The target was the small ribosomal subunit protein bS20 from Bacteroidota, or possibly one domain of it. The site was a helical surface offering tyrosines, a histidine and small hydrophobic side chains among charged ones. The binder was an antibody Fv. Every structure and outcome here was an in silico prediction, not a measurement.

The target sequence: MPCCFCIISVVQERLHNRYYAKTTRNAIKKLRETTEKEAAAEQYPVVAAMLDKLAKNNVIHKNKANNLKSQLAQHVNNL

The starting Fv: VH: QVQLQQPGAELVKPGASVKLSCKASGYTFTDYNMHWVKQRPGHGLEWIGEILPKKGNTNYNEKIQKKATLTADKSSSTAFMQLSSLTSEDSAVYYCARGENPNYMDVWGAGTTVTVSS VL: DILLTQSPAILSVSPGERVSFSCRASQSVSALLHWYQQRTNGSPRLLIKYGTILASGIPSRFSGSGSGTDFTLSINSVESEDIANYYCQQNFSRRPTFGSGTKLEIK

Modelled complex:
Amino acid sequence: MPCCFCIISVVQERLHNRYYAKTTRNAIKKLRETTEKEAAAEQYPVVAAMLDKLAKNNVIHKNKANNLKSQLAQHVNNL
Amino acid sequence: QVQLQQPGAELVKPGASVKLSCKASGYTFTDYNMHWVKQRPGHGLEWIGEILPKKGNTNYNEKIQKKATLTADKSSSTAFMQLSSLTSEDSAVYYCARGENPNYMDVWGAGTTVTVSS
Amino acid sequence: DILLTQSPAILSVSPGERVSFSCRASQSVSALLHWYQQRTNGSPRLLIKYGTILASGIPSRFSGSGSGTDFTLSINSVESEDIANYYCQQNFSRRPTFGSGTKLEIK
């Protein structure tokens, strides 16, 4: 395969990963800023699933995803 | 009101190309993915690909023969899908759909019926 | 590639009955599974996002449950306007896929 073709495929993958990671960080920020327990509890499974997808795609390490999910679950539980 | 406007029908000859439009209104066009979905008569839904209009990067369905090229015009808030080398197997309804990350499709166009006549 | 298996292909029920639609994924999709309704001659309409969350403007008779591989869409009291095809869709992988659909009929 030509080197130019490989470079194009990697660039497209990185752009998609950056987009998904940014959207996930925004969702994390929104959840951390949510102070009503019922609203936060609704957001948590969405944010957890977004983190699972980032780990699936190797954008973040599985351990980081699990740590963030634990931290966010504690946030929701302490409201 | 969020809307995606698609032309209703396109009649094309085998071997030709067609460029389908999807005009977005009621939201910030560059903030959301645009997906394209094919539905043949009597069949389910088949994802073709998506485009991120802000930078124009695309993600195509690698399990089907590539016939589509996705583009977006930010100034007109319009997404385009060009289908090339058309055959009867390409006769279908083609939907555009707005996607939030992660990629559920919350607003759909009414679809464009493409008929490839022999 | 993640396969979504919907069963049965056709559900036939009487008005007012509870109905449940099944979607089974070939591998875990976490909560990244969504449900759509498509009426005859209509475009798909988002019903449930993330397995359980009712989309904006969707009647409360619709509900969703499940995570991972087994997902259920339910209508607690079927109305004639609910005659449609119902599709599940995952986006856990880079390539979103749809189930083959379940047609709801009213007898």

Numbering ran sequentially along each chain. Binder residues carry the label VH or VL, and unlabelled residues belong to the target. Each design was built on the best so far, which I'll call the working design.

We began with VL L32N and Y50R. VL Leu32 had rested against Ala49 and Lys53, and VL Tyr50 against Val46. With these replacements, the binder was expected to bind far less tightly. No reliable pose emerged. Putting two polar side chains against a largely nonpolar patch may have been too costly.

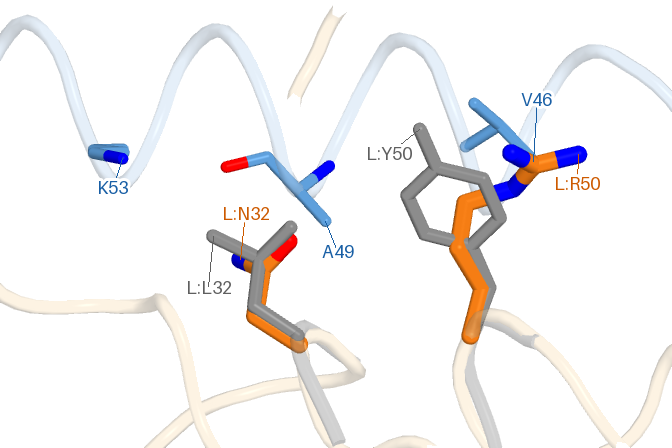
VL L32N and Y50R overlaid on the starting pose near Val46, Ala49 and Lys53, with old side chains gray, new ones orange and target residues blue. The close-ups each come from a single predicted structure, whose polar contacts are dashed; only those that persist from model to model count as bonds in the text.

Next came VH L52Y, at a leucine touching His16 and Tyr19, and VH T58I, at a threonine whose backbone hydrogen-bonded to Gln12. Predicted affinity fell sharply. The model could not place this binder with confidence, so crowding by the larger side chains was only a guess.

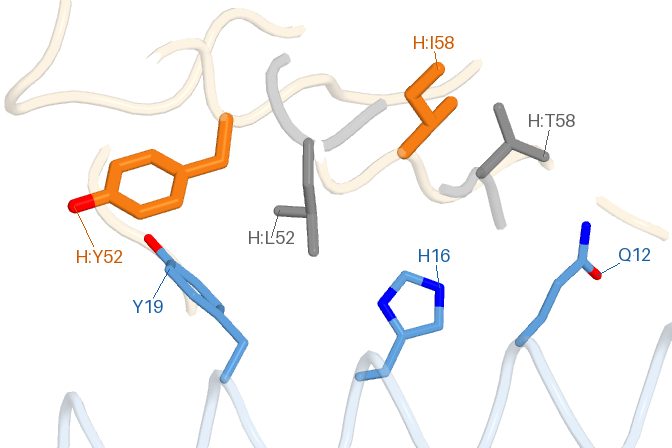
VH L52Y and T58I beside Gln12, His16 and Tyr19.

VH N59D altered a contact with His16, VL L32N the contact with Ala49 and Lys53, and VL F92W a ring lying along Asp52, Lys53 and Lys56. Set against the working design, this variant was predicted to be inferior. The tryptophan kept those partners, but VH Asp59 and VL Asn32 only grazed the target, so thinner packing was a possible cause.

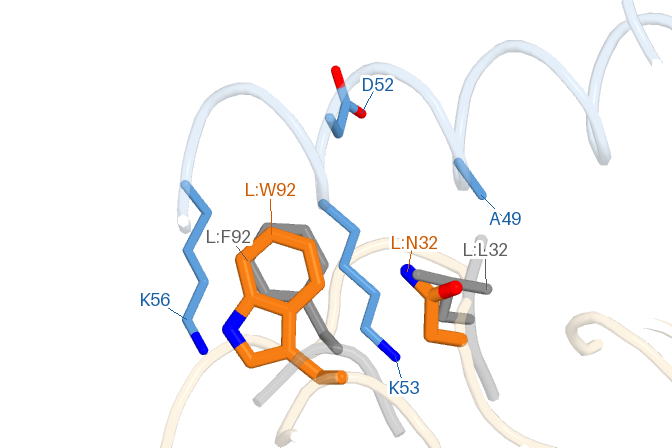
VL F92W and L32N with Ala49, Asp52, Lys53 and Lys56.

In CDR-H1, VH Y32H changed a residue with no lasting contact, and VH N33Q one that packed and hydrogen-bonded with Tyr19. If both were introduced, the prediction went, binding would improve. VH His32 made no steady contact either, but the longer VH Gln33 lay against Tyr19 and moved its hydrogen bond to Tyr20. That reach may have helped, and the pair entered the working design.

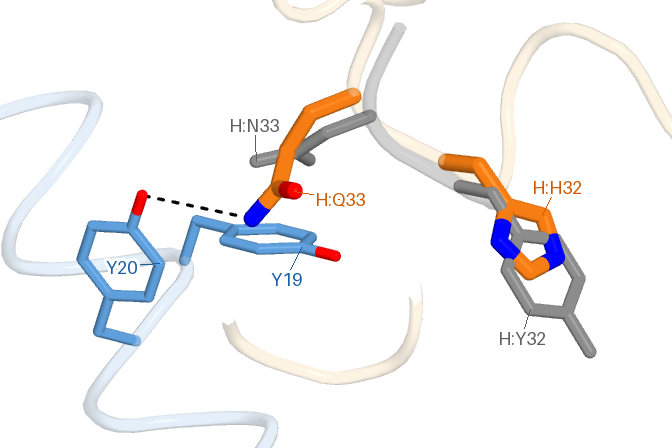
VH N33Q and Y32H near Tyr19 and Tyr20.

VH N57I replaced an asparagine resting on Leu15, and VL I53L an isoleucine that just brushed Val46. The model said they strengthened the interface. VH Ile57 covered both Leu15 and His16, and VL Leu53 met Glu42, although VH Gln33 eased away from Tyr19. A hydrophobic partner plausibly suited Leu15 better than an amide had. Both replacements stayed.

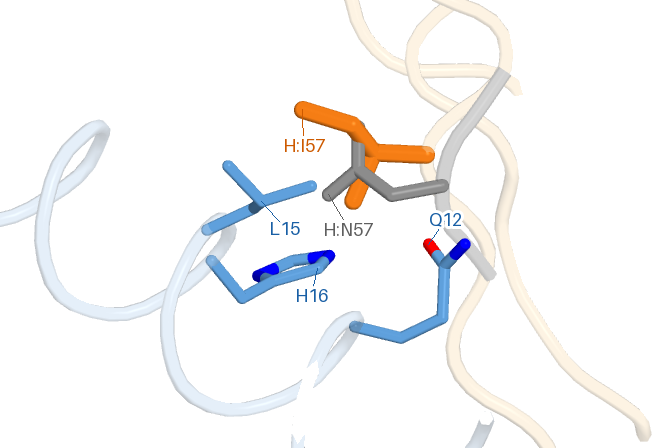
VH N57I with Gln12, Leu15 and His16.

VL L32F and S93Y put rings in place of the leucine on Ala49 and Lys53 and a serine that skimmed Lys53. With them, much weaker binding was expected. There was no trustworthy pose to inspect, though so much added bulk may have been hard to fit against the helix.

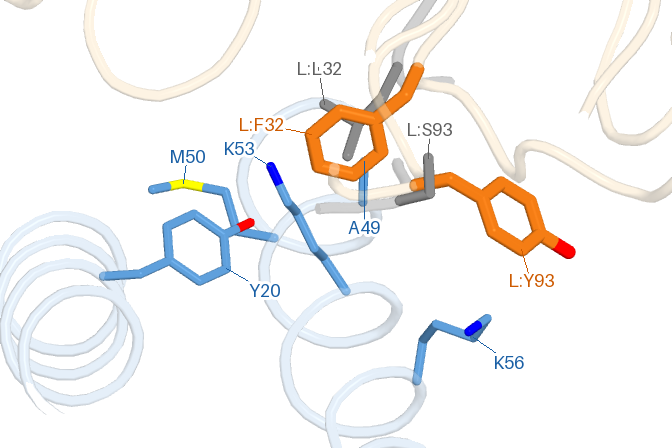
VL L32F and S93Y among Tyr20, Ala49, Met50, Lys53 and Lys56.

The binder was then modified through VH L52I, on Tyr19, and VL S93W, at that same serine near Lys53, and its computed affinity fell. The isoleucine still touched Tyr19 and the tryptophan reached Lys56, so the contacts offered no clear explanation.

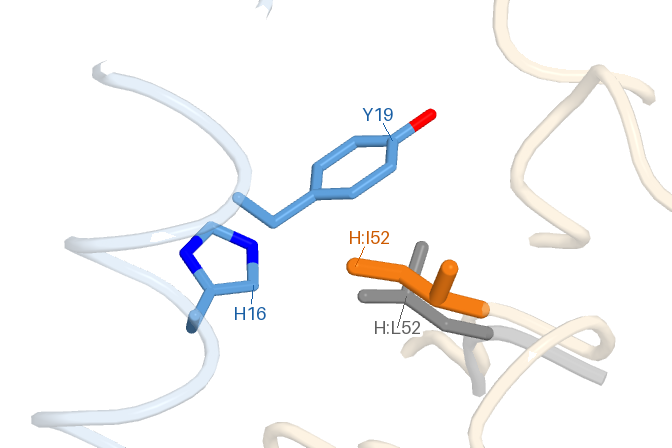
VH L52I beside His16 and Tyr19.

VH Q33M replaced a glutamine now only grazing Tyr19, and VL F92M the phenylalanine along Asp52, Lys53 and Lys56. Compared with the working design, the variant was predicted to bind better. VH Met33 restored packing on Tyr19, while VL Met92 kept the ring's partners and added a backbone hydrogen bond to Asn57. VH Asn103 also bonded to Lys53, though VH Lys54 came close to the like-charged Lys22. Flexible, nonpolar methionines perhaps moulded well to both surfaces, and both were carried forward.

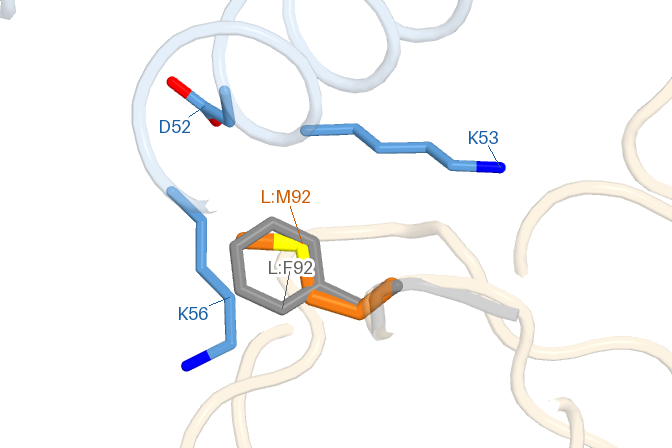
VL F92M against Asp52, Lys53 and Lys56.

The following design combined VH L52P, on Tyr19, VH G56K, at a glycine just touching Gln12, and VL L32T, on Ala49 and Lys53. If these were made, binding was forecast to weaken greatly. The proline retained Tyr19, but the lysine found no steady partner, the threonine lost Lys53, and VH Thr58 gave up its bond to Gln12. Adding proline and removing glycine may have distorted CDR-H2.

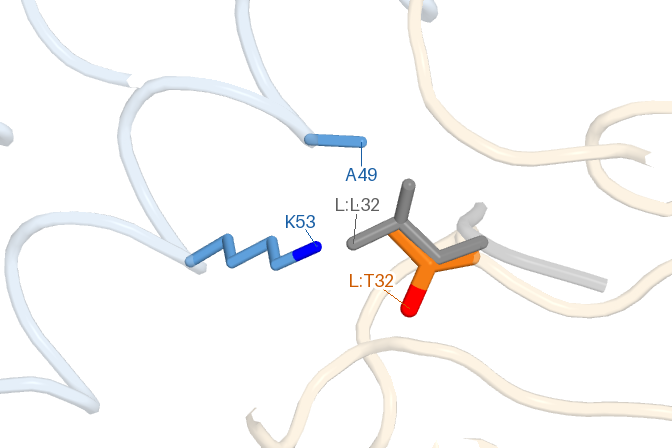
VL L32T beside Ala49 and Lys53.

VL L32E put a charge at the leucine on Ala49 and Lys53, while VL R94K shortened an arginine that packed against Glu13 and hydrogen-bonded to Asn17. The model indicated a weaker interface. The lysine formed a salt bridge with Glu13 and touched Asn57, but let go of Asn17. The glutamate met only Ala49, whose methyl group presumably made a poor partner for a carboxylate.

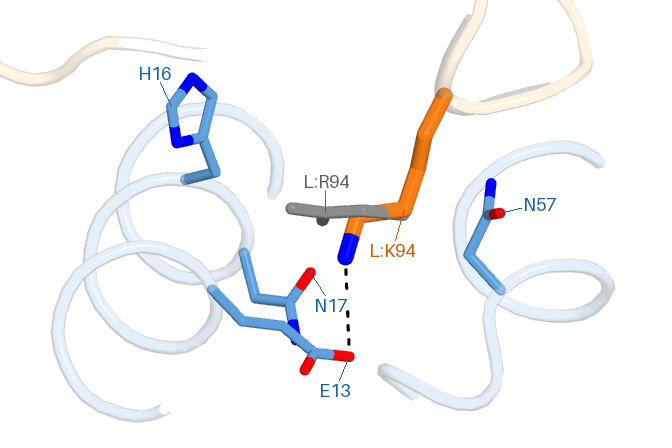
VL R94K with Glu13, His16, Asn17 and Asn57.

VH T58V removed the hydroxyl from the residue whose backbone held Gln12, and VL L32Y enlarged the one on Ala49 and Lys53. The binder was expected to hold far less tightly. The valine kept its backbone bond and the tyrosine added Met50, yet the bonds from VH Asn103 to Lys53 and VL Met92 to Asn57 disappeared. The ring may have pushed neighbouring loops out of position.

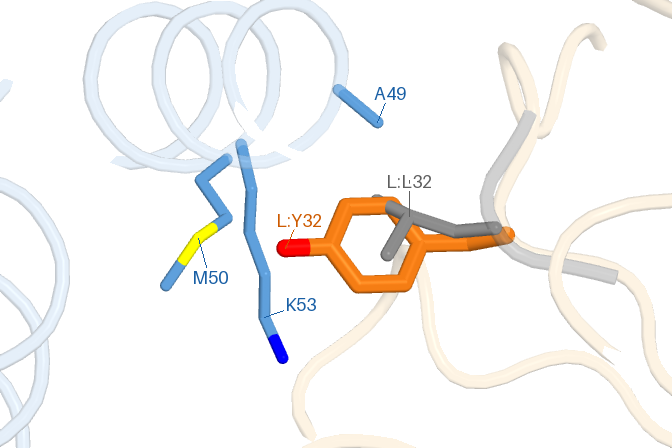
VL L32Y against Ala49, Met50 and Lys53.

Then came VH I57D, at the isoleucine covering Leu15 and His16, and VL R94Y, at the arginine on Glu13 and Asn17. Modelled affinity dropped. The tyrosine kept the Asn17 bond and exchanged Glu13 for Tyr20, Lys53 and Asn57. The aspartate lost His16 and left a charge against Leu15, probably an unfavourable match.

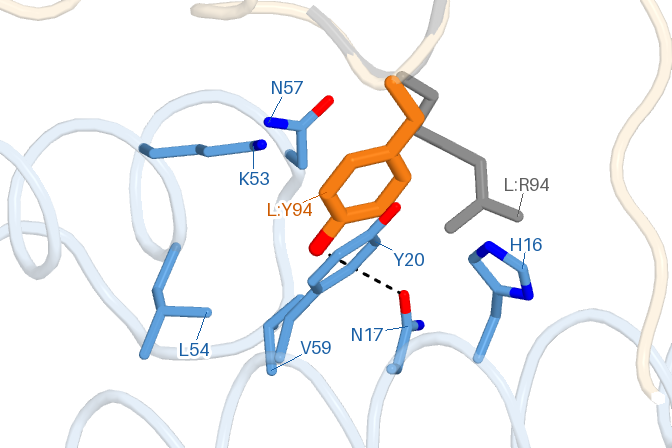
VL R94Y among Asn17, Tyr20, Lys53 and Asn57.

VH I57L and T58S were conservative replacements at the contacts with Leu15 and His16 and with Gln12, respectively. Against the working design, predicted binding was inferior. The leucine kept both partners and added Gln12, but the serine lost the backbone hydrogen bond, suggesting that this stretch was sensitive to side-chain shape.

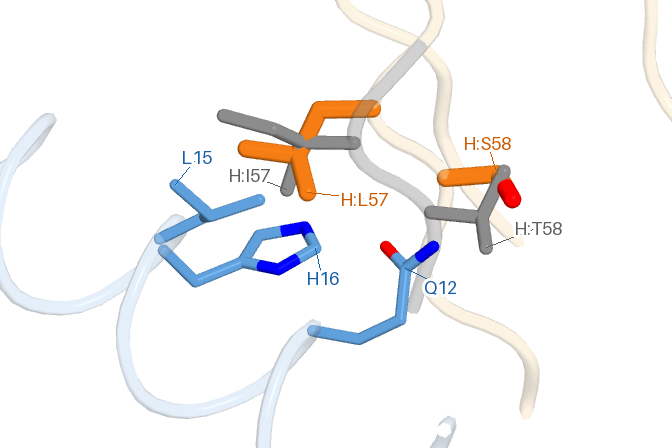
VH I57L and T58S with Gln12, Leu15 and His16.

VH E50D shortened a glutamate hydrogen-bonded to His16 and Tyr20, and VL R94G removed the side chain touching Glu13 and Asn17. If both were introduced, binding was predicted to weaken drastically. The model found no dependable pose. Shorter residues may simply have been unable to reach these polar partners.

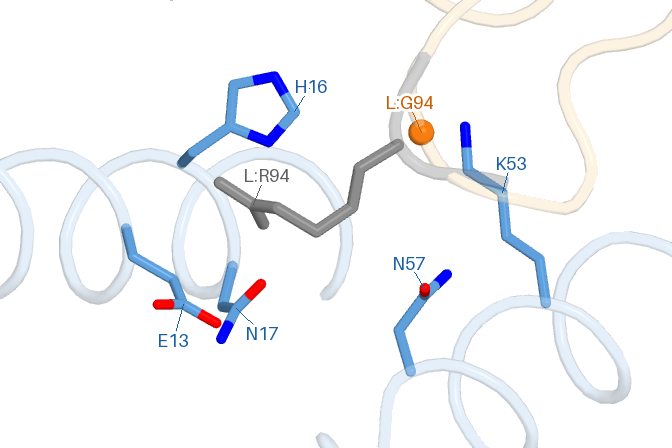
VL R94G overlaid on the working design's pose near Glu13, His16 and Asn17.

VH L52Y and I57W placed aromatics at the residues touching Tyr19 and the Leu15–His16 pair. The model said they weakened the interface. The tyrosine stayed on Tyr19, while the tryptophan kept Leu15 and swapped His16 for Arg18 and Tyr19. Hydrogen bonds to Ser9 and Tyr20 appeared as those to Gln12, Lys53 and Asn57 vanished, as though the bulk had shifted the whole Fv.

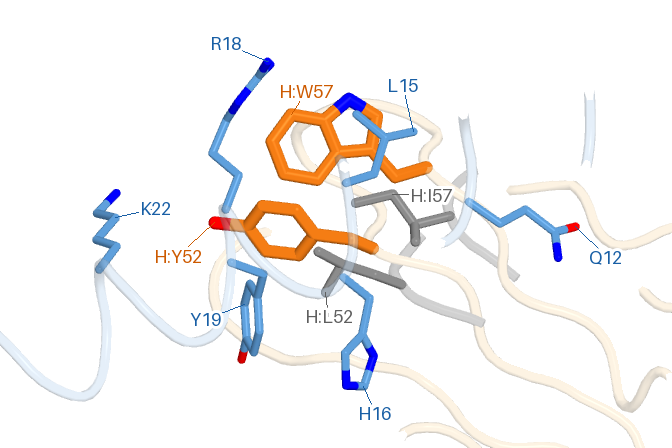
VH I57W and L52Y near Leu15, His16, Arg18 and Tyr19.

VH N59Y replaced an asparagine by then scarcely touching His16, VL L32N the leucine on Ala49 and Lys53, and VL R94N the arginine on Glu13 and Asn17. With these three, the binder was expected to bind more tightly. VH Tyr59 packed against Glu13 and His16, and VL Asn94 hydrogen-bonded to His16 and Asn17. VH Pro102 gained a backbone bond to Tyr20, and VL Asn91 a further bond to Lys53. VL Asn32 made only glancing contact and had appeared in two weaker designs, so the ring and amide around His16 seemed the likelier contributors. All three joined the working design.

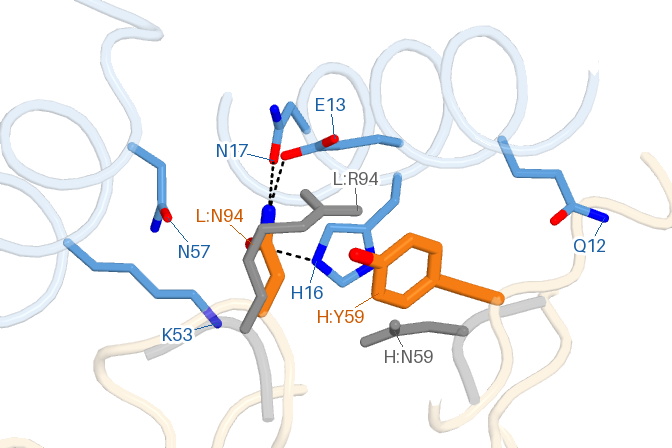
VL R94N and VH N59Y with Glu13, His16 and Asn17.

VL L53R changed the leucine on Glu42, and VL N94Y the asparagine bonded to His16 and Asn17. Through these replacements, predicted affinity fell. The arginine bonded to the Glu42 backbone and touched Val46. The tyrosine spread across His16, Tyr20, Lys53, Asn57 and Val59, but made neither hydrogen bond, and VH Tyr59 lost Glu13 while VH Pro102 lost its bond to Tyr20. Broader packing apparently did not repay those losses.

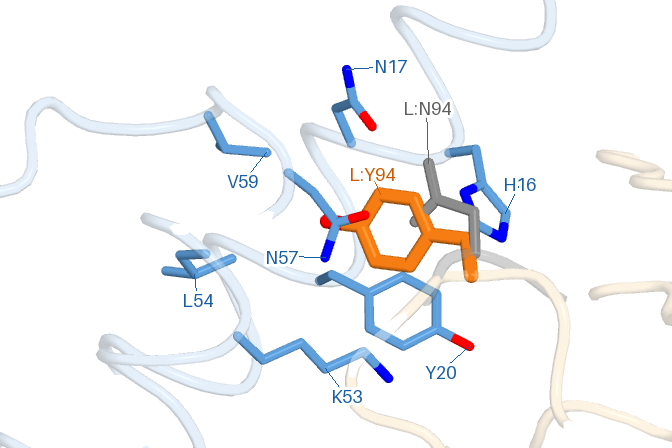
VL N94Y among His16, Asn17, Tyr20, Lys53, Asn57 and Val59.

The best design therefore carried VH Y32H, N33M, N57I and N59Y, with VL L32N, I53L, F92M and R94N. It had a confidently modelled interface and was predicted to bind far better than the start.

Its sequence: VH: QVQLQQPGAELVKPGASVKLSCKASGYTFTDHMMHWVKQRPGHGLEWIGEILPKKGITYYNEKIQKKATLTADKSSSTAFMQLSSLTSEDSAVYYCARGENPNYMDVWGAGTTVTVSS VL: DILLTQSPAILSVSPGERVSFSCRASQSVSANLHWYQQRTNGSPRLLIKYGTLLASGIPSRFSGSGSGTDFTLSINSVESEDIANYYCQQNMSNRPTFGSGTKLEIK

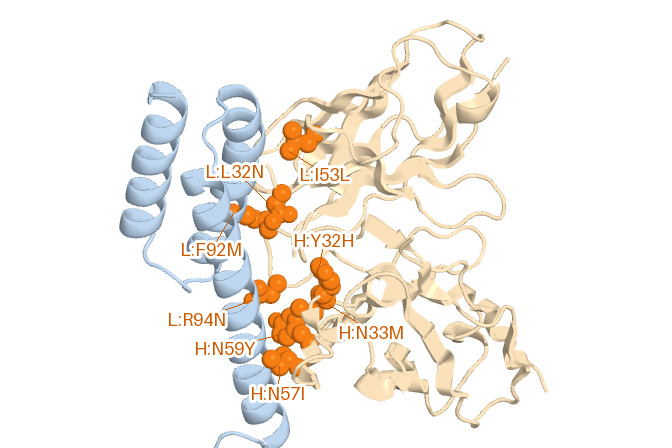
The final complex, with the target pale blue, the binder pale orange and side chains differing from the start as orange spheres.

So what did this target want? Replacements always came in groups, so each single preference remained an inference. The predictions favoured nonpolar cover for Tyr19 from VH Met33, Leu52 and Pro102, and for Leu15 from VH Ile57. Around His16, Asn17 and Tyr20, they favoured well-placed hydrogen bonds from VH Glu50 and the compact amide of VL Asn94, with an aromatic at VH 59 lying on Glu13 and His16.

Across the site, they favoured VL Tyr50 over Val46, Ala49 and Met50, leucine at VL 53 beside Glu42, and a flexible methionine at VL 92 along Asp52, Lys53 and Lys56. VH Asn103 and VL Asn91 supplied hydrogen bonds to Lys53, and VL Ser30 one to Asp52.

The things to avoid, by these predictions, were aromatics at VL 32, 93 and 94 or VH 52 and 57, charges facing the nonpolar patches, and disturbing VH Leu52 or Thr58. A side chain that touched more of the target was often no help, especially when hydrogen bonds elsewhere gave way.